# Interface mutations in a nanobody designed against an SMI1/KNR4 family protein

The starting design is a 112-residue nanobody (VHH) with no reliably predicted position on its target, an SMI1/KNR4 family protein from Gammaproteobacteria. All structures and binding changes here are computed from modelled interfaces, not measured.

Target sequence (possibly one domain of the protein): MKNIIQLWEDNLLPIKDAIYFSNGRSFLCKIMDYPTLHIERNGEFDFSAFYEKNKDEVTDIDKFREIKLANNCYCCVGEGSYGSEGFVAYLDENKNLVWVLYSEESNPFINVSEYIPDIIIVESSSNIRLKININNPMDLELVV

Starting nanobody: EVQLVESGGGLVQAGGSLRLSCVASGINADNLLIAWYRQPPGNERDWVATIEDGTTYYADSVKGRFTVSRDNAKNTLYLQMNSLEPEDTATYYCWDVLRFIWGQGTLVTVSS

Computed backbone of the complex, before any changes:
């Protein structure tokens, strides 16, 4: 049975909009375009149960940018195999996964910067911008 | 279109002071979020300082020596650099955080 860390090490992510934590917890989080651009948060889900029933629902990822943060950890952004997917990952100082946000329809995330300690801005190729506190990514916000 | 122009760089002796300016054009000041970065020779760009809603933030390497401030009437961001050391030598850039736009940079050289 693979967990999110093993998938990440294999250059894979599950095709399900969520934030996945290295401790095995996963939280539904979807960027919605209708009726207006907004974020839906629908609580925690059981990743292991989802993956056991959906083992072929994975995407190969390509890292597009990686930056070193003020705390000596890393953030990395990129795309999946399909043209509409994007991800944002926070990595510890040894580049081990701490959490990853996957979006099926954000388009690739192509830019990332840290402009305040622990706060990053990411931008997709379709100009979706997110402000994320790396210590509490569930509170991510769209930036207009 | 947004443009950022840095100025005020130059050669200064260690222990000295220098003030950099970043003038923004093509944007309403209310929508301007600018951070200072620097690129030491042969290295990547490092974050230096940010001012957001009157609150200032600094990289550990510059805390207590550098001060960021903003003049909204002039649409200008300042970086006051005191107690300069040779390791502060870098090209300094301002960065429009929301639009991912860099200025051209201004070179600061700190001699021993």
């Amino acid at each position: 049975m693979k967990n999110i860390i093993q998938l990440w090490e294999d250059n894979l992510l599950p095709i399900k909009d969520a934030i996945y934590f290295s401790n095995g917890r996963s939280f539904l989080c979807k960027i919605m375009d209708y009726p207006t651009l907004h974020i839906e948060r629908n609580g925690e889900f059981d990743f292991s149960a989802f993956y056991e029933k959906n083992k072929d629902e994975v995407t190969d990822i390509d890292k597009f940018r990686e930056i070193k943060l003020a705390n000596n950890c890393y953030c990395c952004v990129g795309e999946g195999s399909y043209g509409s997917e994007g991800f944002v990952a926070y990595l510890d100082e040894n580049k081990n996964l701490v959490w990853v946000l996957y979006s099926e329809e954000s388009n690739p995330f192509i830019n990332v910067s840290e402009y305040i300690p622990d706060i990053i801005i990411v931008e997709s190729s379709s100009n979706i911008r997110l402000k994320i506190n790396i210590n509490n990514p569930m509170d991510l916000e769209l930036v207009v | 279109e947004v443009q950022l122009v840095e100025s005020g760089g130059g050669l200064v002796q260690a222990g000295g002071s220098l003030r950099l300016s970043c003038v923004a054009s093509g944007i309403n000041a209310d929508n301007l979020l600018i951070a200072w970065y620097r690129q030491p020779p042969g290295n990547e760009r490092d974050w230096v300082a940010t001012i957001e809603d009157g609150t200032t933030y600094y990289a550990d390497s510059v805390k207590g020596r550098f001060t960021v401030s903003r003049d909204n009437a002039k649409n200008t961001l300042y970086l006051q650099m005191n107690s300069l050391e040779p390791e502060d030598t870098a090209t300094y850039y301002c960065w429009d955080v929301l639009r991912f736009i860099w200025g051209q940079g201004t070179l600061v050289t700190v001699s021993s």

Numbering is sequential along each chain, not by an antibody scheme. Each mutant is made from, and compared with, the parent sequence, meaning the best nanobody so far.

## The CDR loops

Combining p.Leu33Met in CDR1 with p.Leu98Trp in CDR3 is predicted to impair binding. Both sites stay hydrophobic, but neither parent nor mutant docks convincingly, so contacts cannot explain the loss.

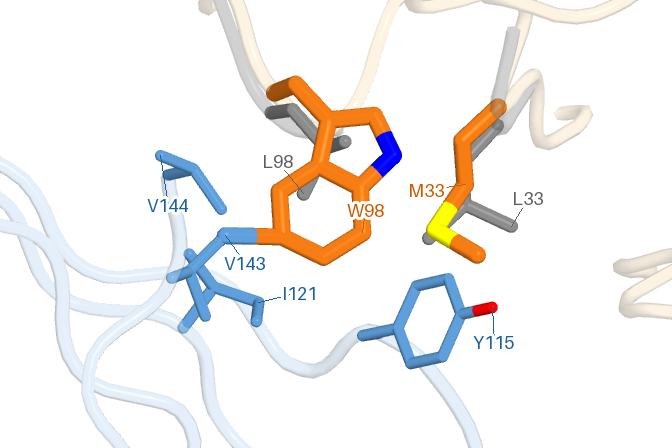
Mutations p.Leu33Met and p.Leu98Trp, with old side chains gray, new ones orange, and target Tyr115, Ile121, Val143 and Val144 blue. Dashes in these pictures mark polar contacts in a single prediction; the text counts only contacts that most of the models share.

With p.Leu33Met and p.Phe100Ile, the modelled interaction gets weaker. CDR3 exchanges an aromatic ring for a smaller, branched side chain, and the nanobody's placement remains uncertain.

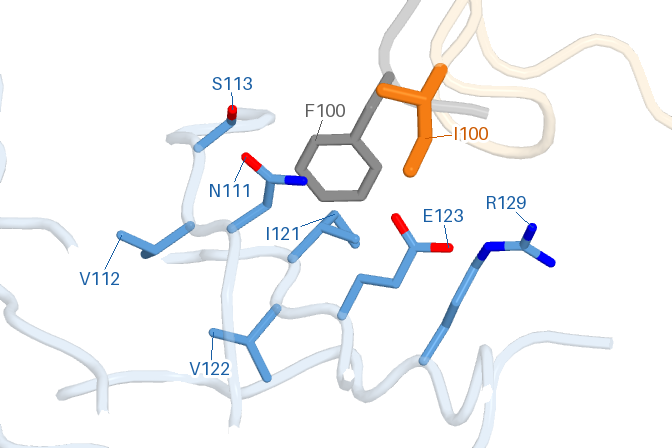
Mutation p.Phe100Ile with target Asn111 to Ser113, Ile121 to Glu123 and Arg129.

The mutant carrying p.Tyr57Val in CDR2 and p.Phe100Val is less likely to bind, by the model. Two rings disappear together, with no dependable structure to show which matters.

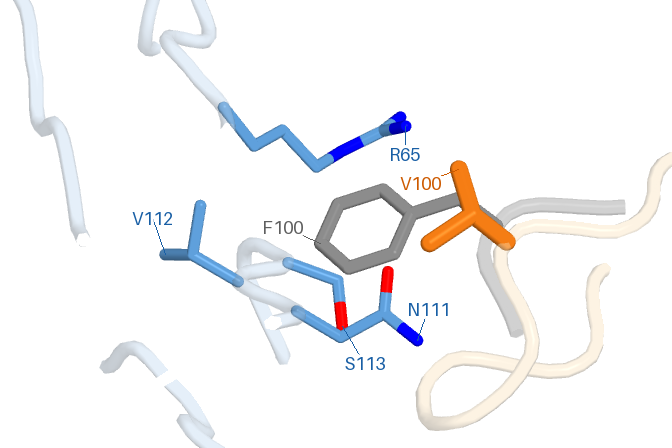
Mutation p.Phe100Val with target Arg65 and Asn111 to Ser113, the parent overlaid on the mutant's pose.

Alone, p.Leu33Met is predicted to impair binding. The more flexible methionine is thus unfavorable by itself, although the unresolved complex offers no reason. The starting design remains the parent sequence.

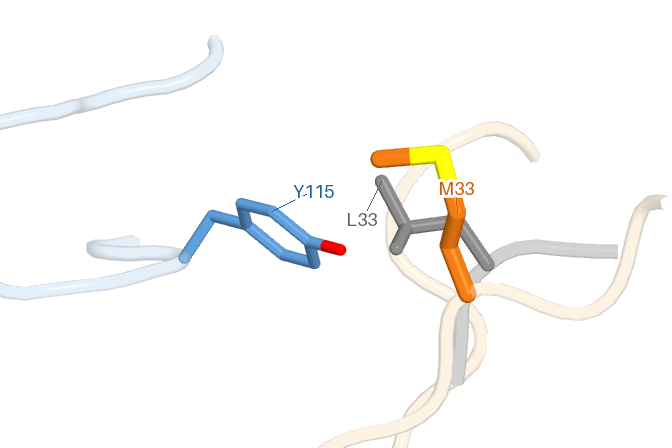
Mutation p.Leu33Met with target Tyr115.

When CDR3 receives p.Val97Ala and p.Leu98Arg, the modelled interaction gets stronger. A defined binding mode emerges, with binder Ala97 against target Tyr115. Binder Arg98 hydrogen-bonds through its backbone to target Arg129, lies against the target's terminal Val143 and Val144, and hydrogen-bonds to the Val144 backbone. Arginine's reach and polar tip may help anchor the loop, though neither mutation is tested alone. Both are carried forward.

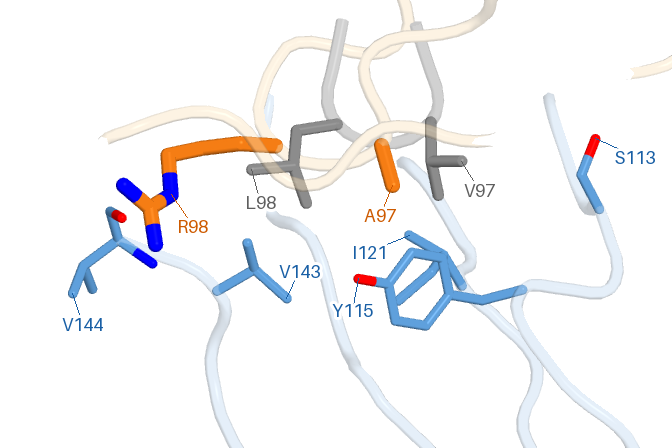
Mutations p.Val97Ala and p.Leu98Arg with target Ser113, Tyr115, Ile121, Val143 and Val144.

The reversion p.Ala97Val, together with p.Phe100Asn, weakens the modelled interaction. Binder Val97 keeps contact with target Tyr115 and adds Ile121 and a backbone hydrogen bond to Arg129. However, Phe100 covers target Asn111, Val112, Ser113, Ile121, Val122 and Glu123, whereas Asn100 meets only Arg129. Binder Arg98 also loses its Val143 contact and Val144 hydrogen bond. These losses probably outweigh the gains, which include a salt bridge from binder Glu44 to target Arg65.

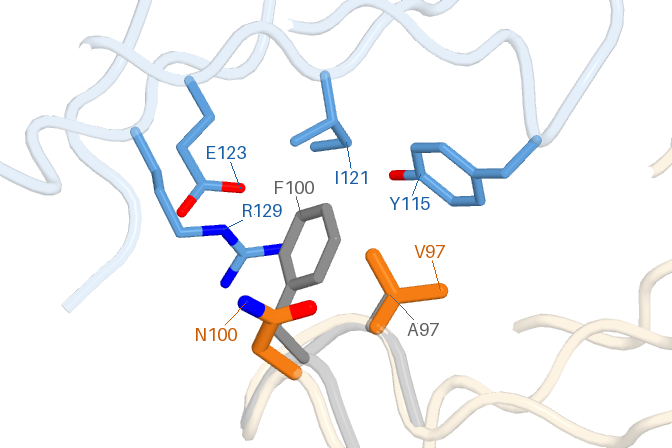
Mutations p.Ala97Val and p.Phe100Asn with target Tyr115, Ile121, Glu123 and Arg129, the parent overlaid on the mutant's pose.

## CDR2 and CDR3 near target Tyr115 and the chain end

In CDR2, p.Thr50Asp is predicted to impair binding severely. The parent's threonine hydrogen-bonds to the backbone of target Tyr115 and rests against Tyr115 and Ile116, whereas the mutant cannot be placed reliably. Burying a charge there is probably costly, and aspartate lacks threonine's hydrogen-bond donor.

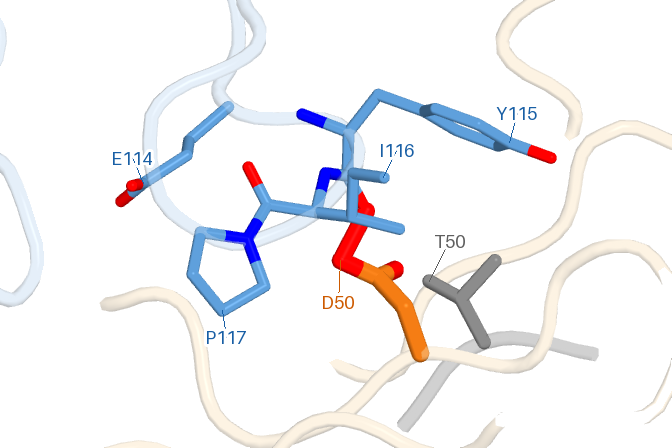
Mutation p.Thr50Asp with target Glu114 to Pro117.

With p.Arg98Ile, the nanobody is far less likely to bind, by the model. Arginine's contacts with target Arg129, Val143 and Val144 give way to an uncertain arrangement. A short, branched, nonpolar side chain may fit this loop poorly.

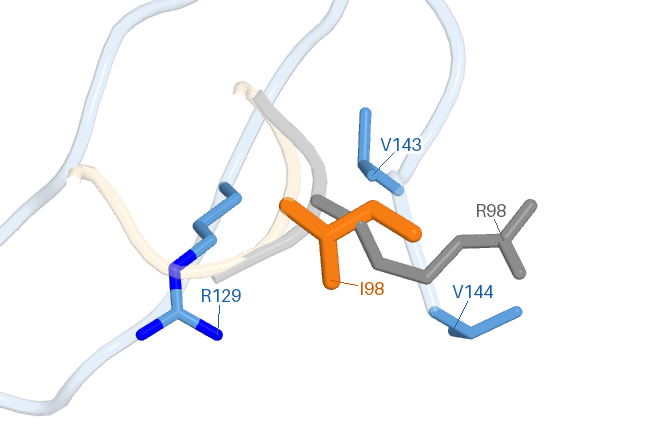
Mutation p.Arg98Ile with target Arg129, Val143 and Val144.

Pairing p.Thr50Phe with p.Glu52Tyr makes the modelled interaction much weaker. In the parent sequence, Glu52 touches target Tyr115 and forms a salt bridge with Lys131. The mutant lacks both this charge and the Thr50 hydroxyl, and finds no clear docking position. Two added rings may crowd the site, but their effects cannot be separated.

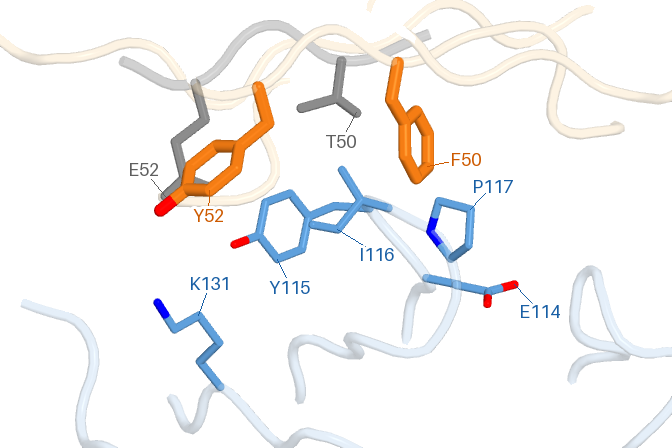
Mutations p.Thr50Phe and p.Glu52Tyr with target Glu114 to Pro117 and Lys131.

The single mutation p.Glu52Asp is predicted to improve binding greatly. Shorter by one methylene, binder Asp52 gives up the salt bridge to target Lys131 but hydrogen-bonds to Tyr115 while staying against it. A well-placed bond from a less flexible side chain may be worth more here than the ion pair. Asp52 joins the parent sequence.

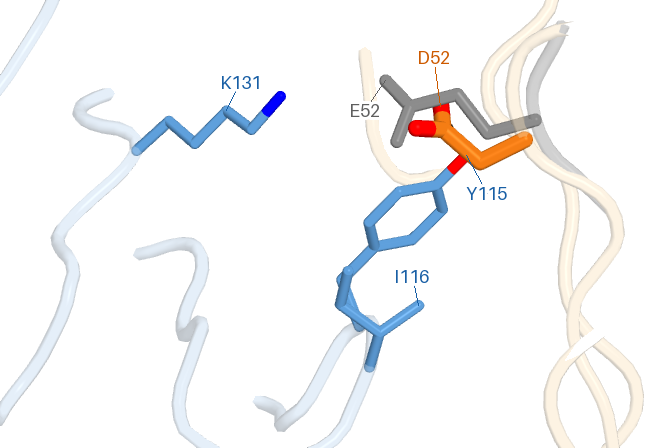
Mutation p.Glu52Asp with target Tyr115, Ile116 and Lys131.

## CDR1 and CDR3 on the target's strands

The modelled interaction gets much weaker with p.Leu33Lys and p.Phe100Gly. In the parent sequence, Leu33 leans on target Tyr115 and Phe100 spans two target strands. The mutant has no settled orientation. Removing the ring is a plausible cause, although the new positive charge may contribute.

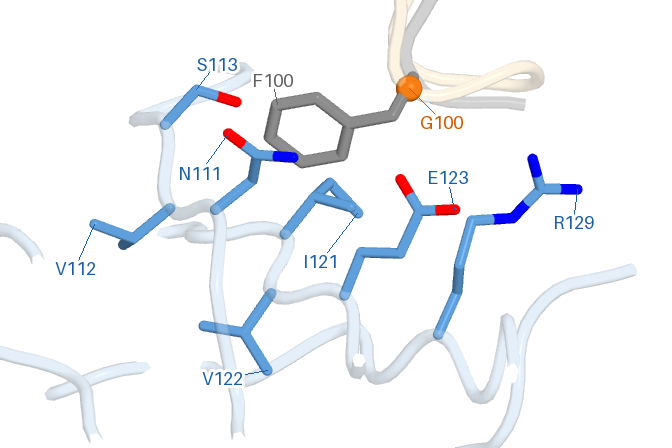
Mutation p.Phe100Gly with target Asn111 to Ser113, Ile121 to Glu123 and Arg129.

Introducing p.Leu33Glu and p.Trp95His makes the nanobody more likely to bind, by the model. Binder Glu33 retains contact with target Tyr115 and adds a hydrogen bond to it. In CDR3, the smaller His95 keeps target Ser113 but releases Tyr115 and Ile121.

The nanobody also shifts. Framework Glu44 now touches and hydrogen-bonds to target Tyr74, and framework Asp46 forms a salt bridge with target Lys68. Meanwhile, binder Tyr37, Trp47 and Thr50 lose hydrogen bonds to the target backbone at Glu114 or Tyr115. The gain may reflect this whole rearrangement and cannot be assigned to either mutation. Both enter the parent sequence.

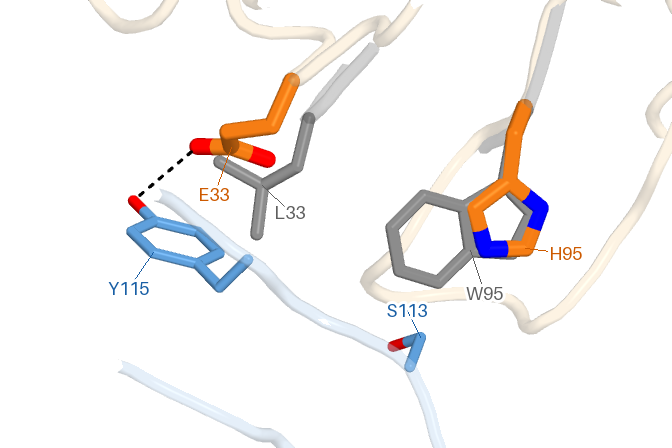
Mutations p.Leu33Glu and p.Trp95His with target Ser113 and Tyr115, the parent overlaid on the mutant's pose.

Together, p.Glu33Pro and p.Phe100Val are predicted to impair binding sharply, and the complex becomes ill-defined. Proline cannot reproduce glutamate's hydrogen bond to target Tyr115 and may distort CDR1, while valine offers the target's strands less surface. Either could be responsible.

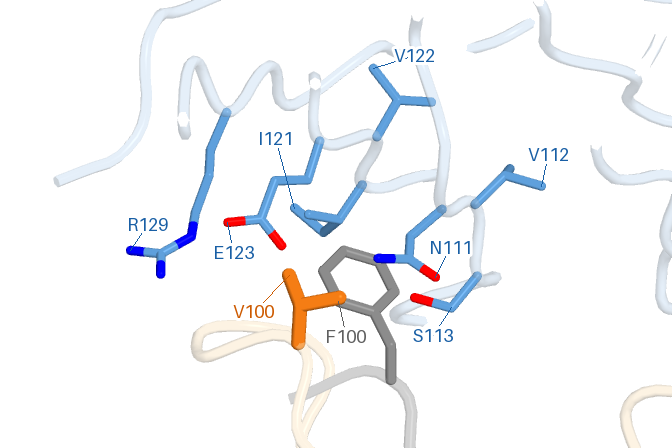
Mutation p.Phe100Val with target Asn111 to Ser113, Ile121 to Glu123 and Arg129.

By the model, a mutant with p.Arg98Pro and p.Phe100Ser is far less likely to bind. In the current parent sequence, Arg98 touches and hydrogen-bonds to target Tyr115 and keeps its backbone bond to Arg129. Proline constrains that backbone, and serine removes the ring at position 100, which may explain why no trustworthy placement results.

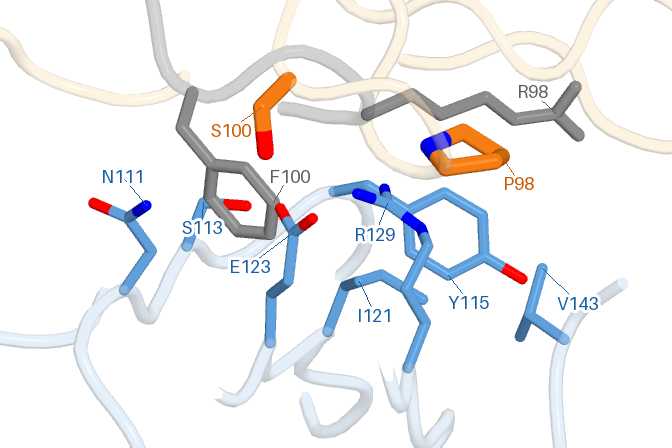
Mutations p.Arg98Pro and p.Phe100Ser with target residues including Ser113, Tyr115, Ile121 and Arg129.

Predicted binding is essentially unchanged by p.Arg98Tyr. Tyrosine preserves the backbone bond to target Arg129 and the contact with Tyr115. It loses the Tyr115 hydrogen bond, but reaches Ile121 and removes a positive charge near target Lys131. These effects appear to cancel, and the parent sequence keeps Arg98.

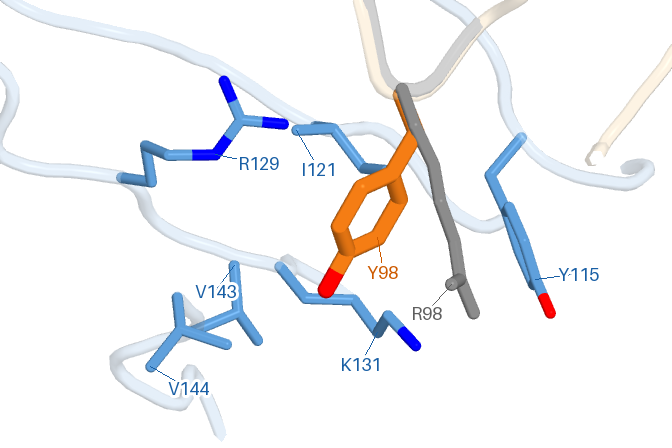
Mutation p.Arg98Tyr with target residues including Tyr115, Ile121, Arg129 and Lys131.

With p.Phe100Lys, the modelled interaction gets far weaker. The ring's broad contact with the target's strands is lost, and the nanobody no longer docks in a defined way. A flexible, charged chain is probably a poor substitute for a flat hydrophobic surface, particularly near target Arg129.

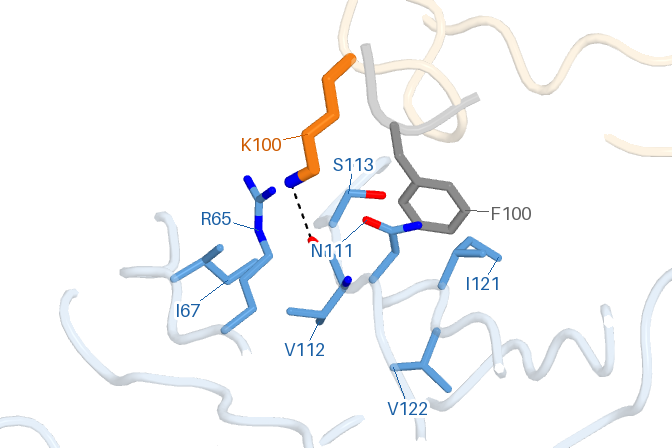
Mutation p.Phe100Lys with target Arg65, Ile67, Asn111 to Ser113, Ile121 and Val122.

## The whole interface

The best design carries p.Leu33Glu, p.Glu52Asp, p.Trp95His, p.Val97Ala and p.Leu98Arg. Its interface is confidently predicted, and its modelled interaction is far stronger than the starting design's.

Final nanobody: EVQLVESGGGLVQAGGSLRLSCVASGINADNLEIAWYRQPPGNERDWVATIDDGTTYYADSVKGRFTVSRDNAKNTLYLQMNSLEPEDTATYYCHDARRFIWGQGTLVTVSS

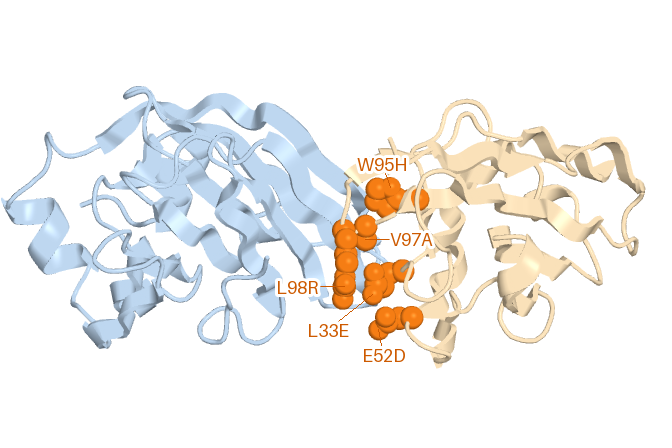
The final complex, with the target pale blue, the nanobody pale orange and side chains differing from the start as orange spheres.

The predictions favor a binder that covers the target's strands and surrounds target Tyr115 with hydrogen-bonding partners. Binder Phe100 supplies the broad aromatic contact, while Glu33, the short acidic Asp52 and Arg98 engage Tyr115. Position 98 accepts arginine or tyrosine, both of which keep the backbone bond to target Arg129. Binder His95 and the small Ala97, each adopted within a pair of mutations, meet target Ser113.

Around this core, binder aromatics Trp47 and Tyr57 cover target Ala70, Ile116 and Pro117, and acidic Glu44 and Asp46 pair with target Tyr74 and Lys68, although none is tested alone. The predictions disfavor methionine at binder position 33, aspartate at 50, paired aromatics at 50 and 52, and isoleucine at 98. Prolines at 33 and 98 and lysine at 33 are suspect, but appear only alongside the loss of Phe100. That ring is best retained, since every mutant lacking it is predicted to bind less well.